The target is a DUF600 family protein from Gammaproteobacteria: MSDQALYQKIGQLLVDAGPSNAREIVVRAELFSEGDGGKYEFDYIDNGGVLDWFTPDGRAVGDLTELLVQLRDYFLINDLTAGKGAWSGCEISLAVDKMKLGIKFNYDE

The starting binder is a 124-residue nanobody: EVQLVESGGGLVQPGGSLTLSCAASGFTISDRSMAWYRQAPGKKRELVAGITSEGITNYMDSVKGRFTISRDNAKNSVYLQMNSLRAEDTAVYYCATDEEPNVIWLPNTDDLLWGQGTLVTVSS

Predicted structure:
């Protein structure tokens, strides 16, 4: 699966899992080393500009973990980590109406 | 007077190579996400490649392995190296930018800053 295909799936999953009135979704993820789960925080900004949090369905969290593990593997296989090794987590931002996806990757240092 | 200016387009045979350049003026690209889009006649504009301020790249499936996006913040410029060109790569290529530094995927183009485009024609 290509990197753009992975990003598209992540964005769509967050739209589907998030509140219907979300204008922006923010996810902070730390992946467990086993690749079978992670520590997640889910926030959103509603259409009125109000910040709140949400808890997605457990299947959505599981699907997100699978996509993030695939993305991490993609970075390692394609040598995209600039010698830092696998990233351990990320902060994802999604502007829902534009499907604009931003990701900042975190490495254990 | 903020602008992006593309150059390097032209006529090339299938299998050939071109390097597209995008020079920014009136602003600095160092904290911005940059991207190349293309639009073939009668088709929607599509994301070809993107690069974040930290240098993380993404590519559409049909160009991966053939195209390389890069940035040179000292020259305030972004490049697209296009190898193994095919007829289906014929399009007007546009440079675009978003204010956010970490944008890795942006299919909707309504609020981007655009260049004027440069035409690439791949024909035998």
């Amino acid at each position: 699966m290509s990197d753009q295909a992975l990003y598209q799936k992540i964005g769509q999953l967050l739209v589907d899992a998030g509140p219907s009135n979300a204008r922006e979704i923010v996810v902070r993820a730390e992946l467990f080393s086993e690749g079978d789960g992670g520590k997640y925080e889910f926030d959103y900004i509603d259409n009125g500009g109000v910040l709140d949090w949400f808890t997605p369905d457990g299947r959505a969290v599981g699907d997100l973990t699978e996509l993030l593990v695939q993305l991490r593997d993609y970075f390692l296989i394609n040598d995209l980590t600039a010698g830092k090794g696998a990233w351990s987590g990320c902060e994802i931002s999604l502007a829902v109406d534009k499907m604009k996806l931003g990701i900042k990757f975190n490495y254990d240092e | 007077e903020v602008q992006l200016v593309e150059s390097g387009g032209g006529l090339v045979q299938p299998g050939g190579s071109l390097t597209l350049s995008c020079a920014a003026s009136g602003f600095t690209i160092s904290d911005r996400s940059m991207a190349w889009y293309r639009q073939a006649p009668g088709k929607k504009r599509e994301l070809v490649a993107g690069i974040t301020s930290e240098g993380i790249t993404n590519y559409m499936d049909s160009v991966k392995g053939r195209f390389t996006i890069s940035r040179d913040n000292a020259k305030n410029s972004v490049y697209l190296q296009m190898n193994s060109l095919r007829a289906e790569d014929t399009a007007v290529y546009y440079c675009a930018t978003d204010e956010e530094p970490n944008v890795i995927w942006l299919p909707n183009t309504d609020d981007l800053l655009w260049g004027q485009g440069t035409l690439v024609t791949v024909s035998s």

The site combines a strand, target Met99 to Phe105, with helical residues including Gln4, Tyr7 and Phe75. The binder's CDR3 loop pairs with the strand through backbone hydrogen bonds, while CDR2 reaches the helices. Numbering is sequential along each chain and follows no antibody scheme. Every structure here is predicted, and every binding outcome is computed from those structures rather than measured.

## Variant 1: Y59N

Y59N leaves predicted affinity about level, so the starting design remains the baseline. Both tyrosine and asparagine at this CDR2 position hydrogen-bond to target Asp3 and Gln4 through their backbone, which probably explains the tolerance.

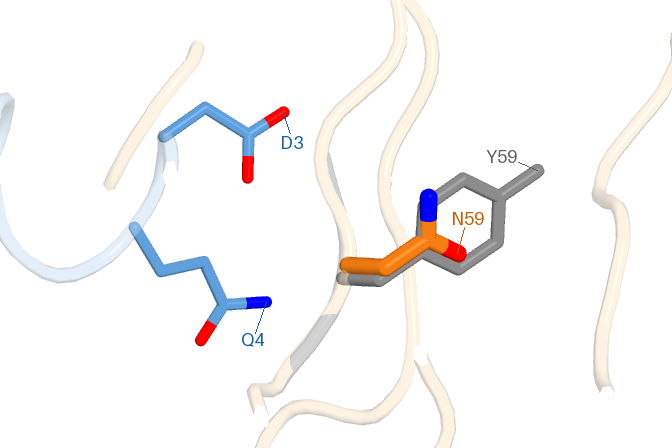
Y59N beside target Asp3 and Gln4, with the old side chain gray, the new one orange and target residues blue. In every panel, a dashed line is a polar contact in that particular model; the text follows the consensus of the predictions, so the two can differ.

## Variant 2: D98G+L106I

D98G+L106I is predicted to diminish binding sharply. In the baseline's CDR3, Asp98 and Leu106 both rest against target Lys100, and Asp98 forms a salt bridge with it. Glycine cannot keep that bridge, but the variant has no reliable placement, and either mutation could be responsible.

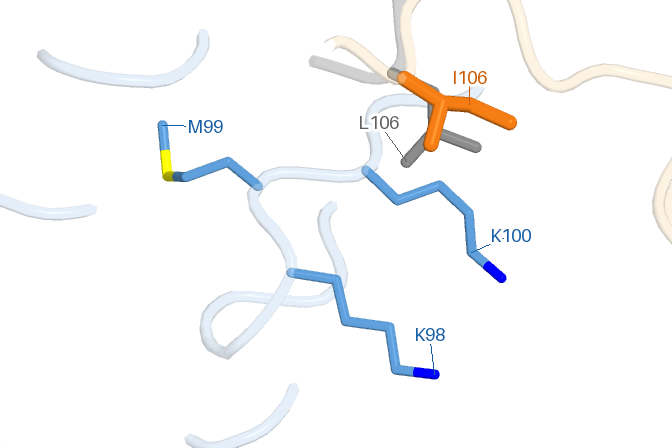
L106I with target Lys98, Met99 and Lys100.

## Variant 3: Y59R+I104W

With Y59R+I104W, predicted affinity falls steeply. Binder Ile104, in CDR3, nestles among target Tyr7, Leu101, Ile103 and Phe105. Tryptophan may be too large for this hydrophobic space, although the new complex is uncertain and the arginine could also contribute.

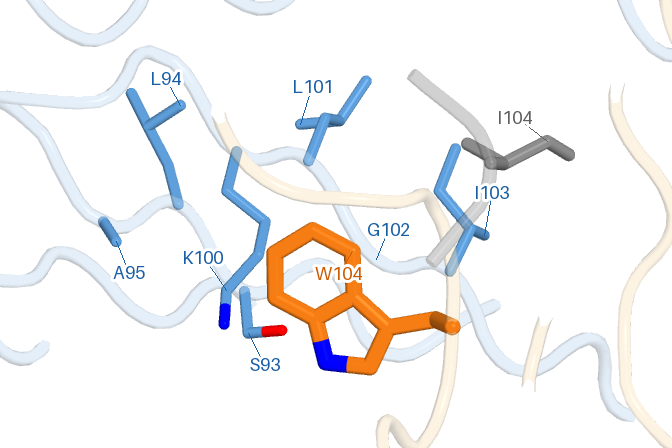
I104W overlaid on the baseline pose, with target residues including Leu101 and Ile103.

## Variant 4: N58W+Y59R+N102P+L106M

N58W+Y59R+N102P+L106M is expected to hurt badly. Binder Asn58 hydrogen-bonds to target Gln4, and binder Asn102 pairs its backbone with target Ile103. Proline lacks an amide hydrogen and could disturb strand pairing, but four mutations and no dependable structure leave the cause open.

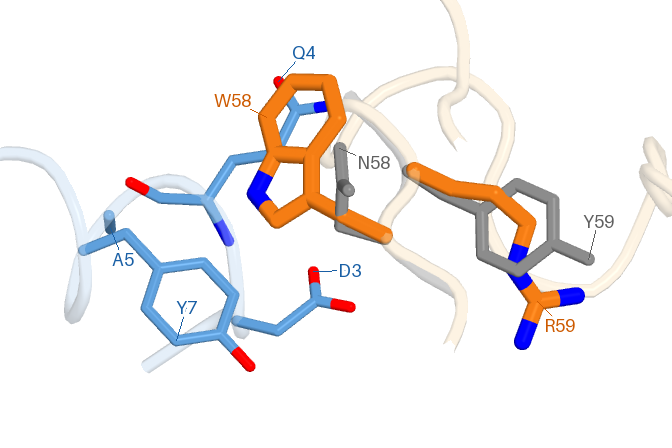
N58W+Y59R overlaid on the baseline pose, near target Asp3, Gln4 and Tyr7.

## Variant 5: D98Q+N102L

Predicted affinity falls far below the baseline with D98Q+N102L, and the binder's position becomes uncertain. Glutamine is polar but neutral, so it cannot form the salt bridge to target Lys100. Losing that charge is again a plausible cause, inseparable here from the effect of the leucine.

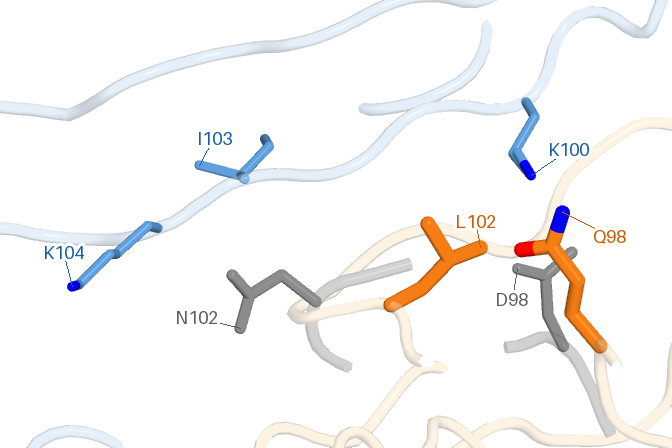
D98Q+N102L superimposed on the baseline pose, with target Lys100, Ile103 and Lys104.

## Variant 6: Y59G+N102I

Y59G+N102I is predicted to diminish binding greatly. Both original residues bond to the target through their backbones, and the variant's contacts cannot be trusted. Side chains still shape a backbone, so flexible glycine or branched isoleucine might unsettle those bonds.

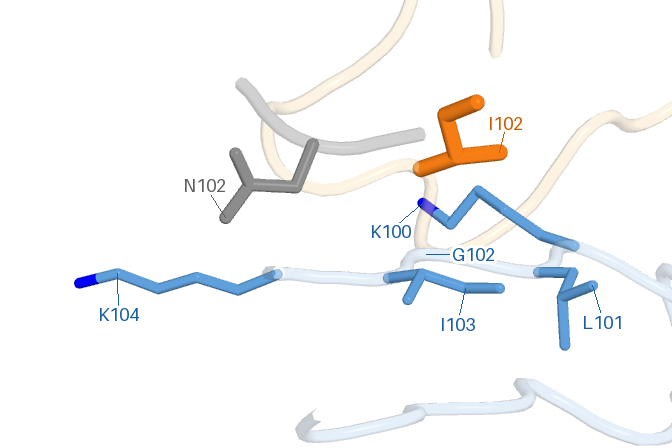
N102I overlaid on the baseline pose, along target Lys100 to Lys104.

## Variant 7: N58F+V103D+L106D+P107D

N58F+V103D+L106D+P107D is expected to hurt severely. Binder Val103 and Leu106 lie against target Lys100, and binder Pro107 against target Met99. No convincing complex emerges, but aspartates probably make poor partners for methionine and for lysine's hydrocarbon stem, despite the positive charge nearby.

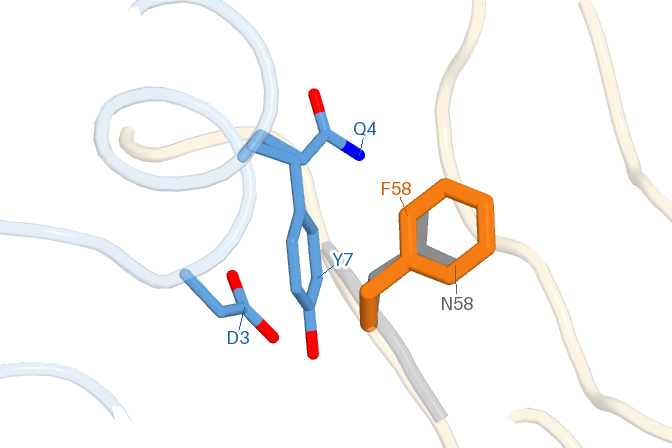
N58F superimposed on the baseline pose, beside target Asp3, Gln4 and Tyr7.

## Variant 8: I104L+L106R

I104L+L106R is predicted to boost binding greatly and becomes the baseline. Binder Leu104 still contacts target Tyr7, Ile103 and Phe105. It stops packing against target Leu101 but keeps their backbone pairing, and adds a backbone hydrogen bond to target Gln4. Binder Arg106 lies along target Lys100 despite their like charges.

Elsewhere, binder Asn102 gains packing with target Ile103 and Lys104, while binder Asp61 loses its hydrogen bond to target Ser2. Binder Lys64 and Trp105 stop packing against target Tyr74 and Gln4, respectively. CDR3 may sit better along the strand, though neither mutation can take sole credit.

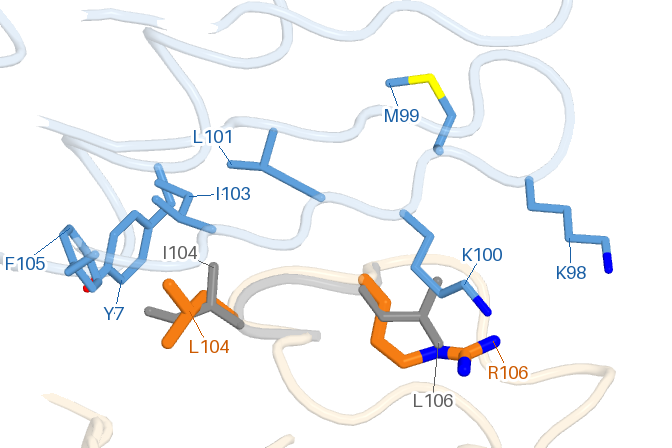
I104L+L106R among target residues including Tyr7, Lys100, Ile103 and Phe105.

## Variant 9: N58S+V103H+L104Y+W105Y

N58S+V103H+L104Y+W105Y brings a large fall in predicted affinity. In the baseline, binder Trp105 contacts target Tyr7, Gln8, Met99 and Leu101. Replacing it together with its two aliphatic neighbours may spoil the hydrophobic fit, although the new arrangement is too uncertain to tell.

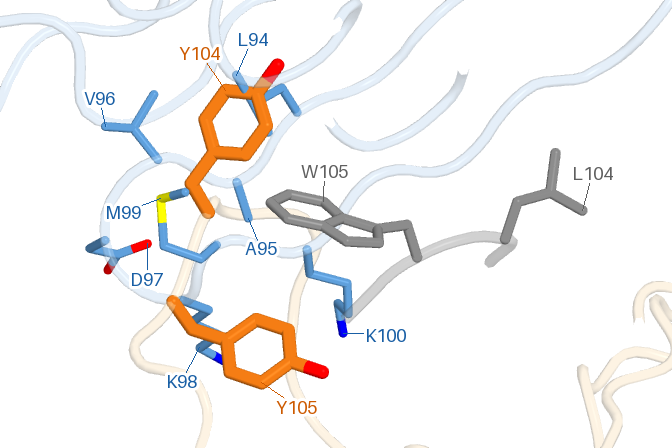
L104Y+W105Y overlaid on the baseline pose, with target Leu94 to Lys100.

## Variant 10: N108L+D111E

N108L+D111E is expected to hurt substantially, and the binder finds no clear placement. Both original CDR3 residues only graze target Lys98, with binder Asp111 also brushing target Lys100. Such light contacts do not explain the loss.

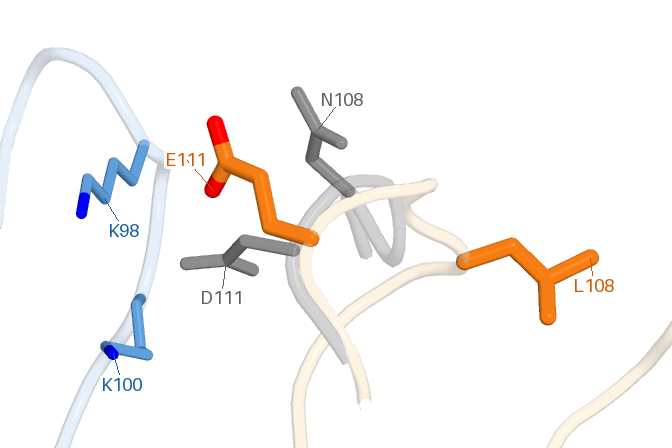
N108L+D111E beside target Lys98 and Lys100.

## Variant 11: N102H

Predicted affinity rises with N102H, which is carried forward. Like asparagine, histidine pairs its backbone with target Ile103 and rests against target Ile103 and Lys104. Its flat, polar ring may cover that surface better, though the unchanged contacts do not establish why it helps.

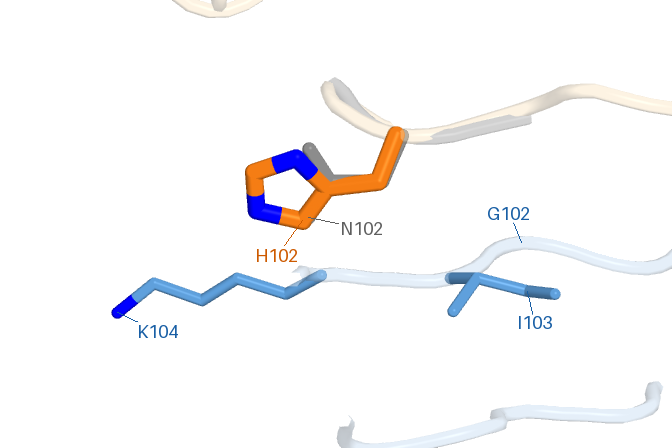
N102H with target Gly102, Ile103 and Lys104.

## Variant 12: L104F+R106N

L104F+R106N is predicted to diminish binding heavily, leaving no trustworthy pose. Phenylalanine may crowd the space that binder Leu104 fills between target Tyr7, Ile103 and Phe105, consistent with the tryptophan and tyrosine variants. Asparagine also offers a shorter chain to lay against target Lys100.

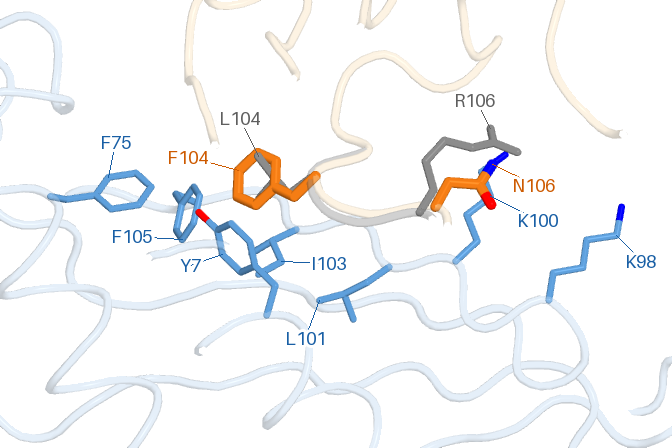
L104F+R106N among target residues including Tyr7, Phe75, Lys100 and Phe105.

## Variant 13: E54D+N58F+V103I+P107L

E54D+N58F+V103I+P107L is expected to help, and all four mutations enter the baseline. Binder Leu107 keeps proline's contact with target Met99 and adds a backbone hydrogen bond to it, plausibly because leucine has an amide hydrogen to donate. Binder Ile103 continues to lean on target Lys100.

In CDR2, Phe58 settles against target Gln4, which asparagine only skims in the preceding baseline, and Asp54 makes no lasting contact. Longer strand pairing is an attractive explanation, but no mutation is isolated.

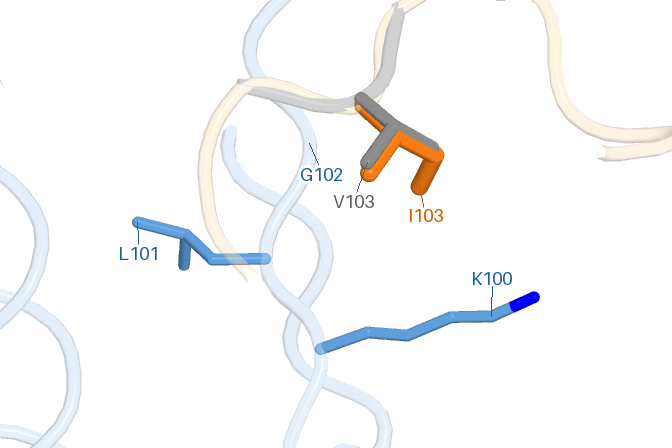
V103I beside target Lys100, Leu101 and Gly102.

## Variant 14: F58G+N108I

With F58G+N108I, predicted affinity falls sharply. Glycine removes the ring lying against target Gln4, while isoleucine replaces a polar residue at the fringe of target Lys98 and Met99. Either could matter, and the modelled complex is too unreliable to decide.

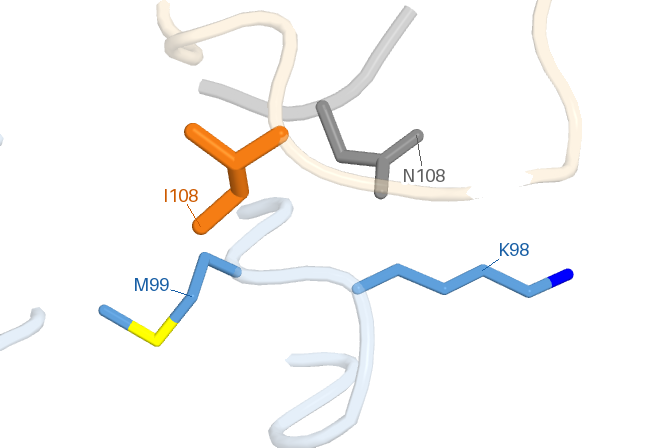
N108I near target Lys98 and Met99.

## Variant 15: F58H

F58H is expected to make little difference, so the baseline keeps Phe58. Histidine also rests against target Gln4, suggesting that either ring can supply this contact.

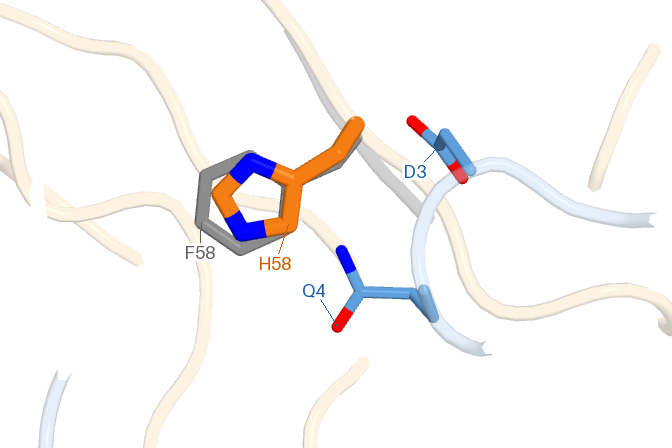
F58H with target Asp3 and Gln4.

## Variant 16: E100Y

E100Y is predicted to diminish binding greatly. Binder Glu100, in CDR3, hardly reaches target Lys100, whereas tyrosine lies against it. The added contact does not explain the loss, which may instead reflect removing a negative charge near that lysine.

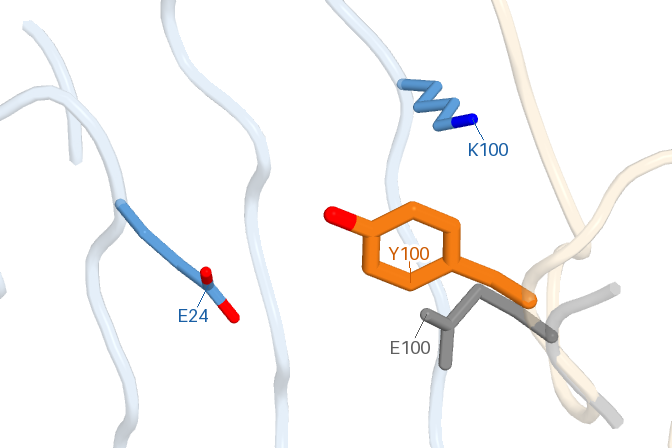
E100Y with target Glu24 and Lys100.

## The resulting design

The best design carries E54D+N58F+N102H+V103I+I104L+L106R+P107L and has a confidently modelled interface, with predicted binding far better than at the start.

Its sequence is: EVQLVESGGGLVQPGGSLTLSCAASGFTISDRSMAWYRQAPGKKRELVAGITSDGITFYMDSVKGRFTISRDNAKNSVYLQMNSLRAEDTAVYYCATDEEPHILWRLNTDDLLWGQGTLVTVSS

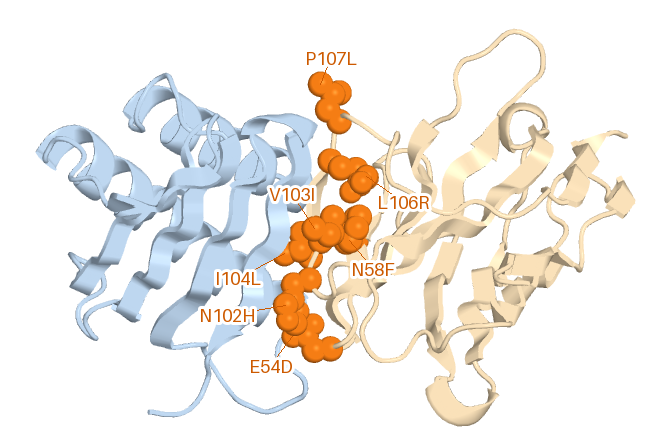
The whole final complex, with the target pale blue, the binder pale orange and side chains that differ from the start as orange spheres.

## What this target wants

The predictions favor a CDR3 whose backbone pairs with the target strand: binder position 102 with target Ile103, positions 104 and 105 with target Leu101, and position 107 with target Met99. Along this binder stretch they favor His102, the only gain traced to a single mutation, alongside aliphatic residues at 103, 104 and 107, tryptophan at 105 and a long side chain such as arginine at 106.

Binder Asp98 and Asp111 supply salt bridges to target Lys100, and binder Lys64 supplies one to target Asp3. In CDR2, hydrophobic Ile56 covers target Phe75 and Phe105, while phenylalanine or histidine at 58 suits target Gln4.

The predictions most directly disfavor replacing binder Glu100 with tyrosine. More tentatively, because these mutations appear only in combinations, they argue against binders with aromatics at 104, proline or aliphatic residues at 102, aspartates at 103, 106 and 107, a hydrophobic residue at 108, or no negative charge at 98.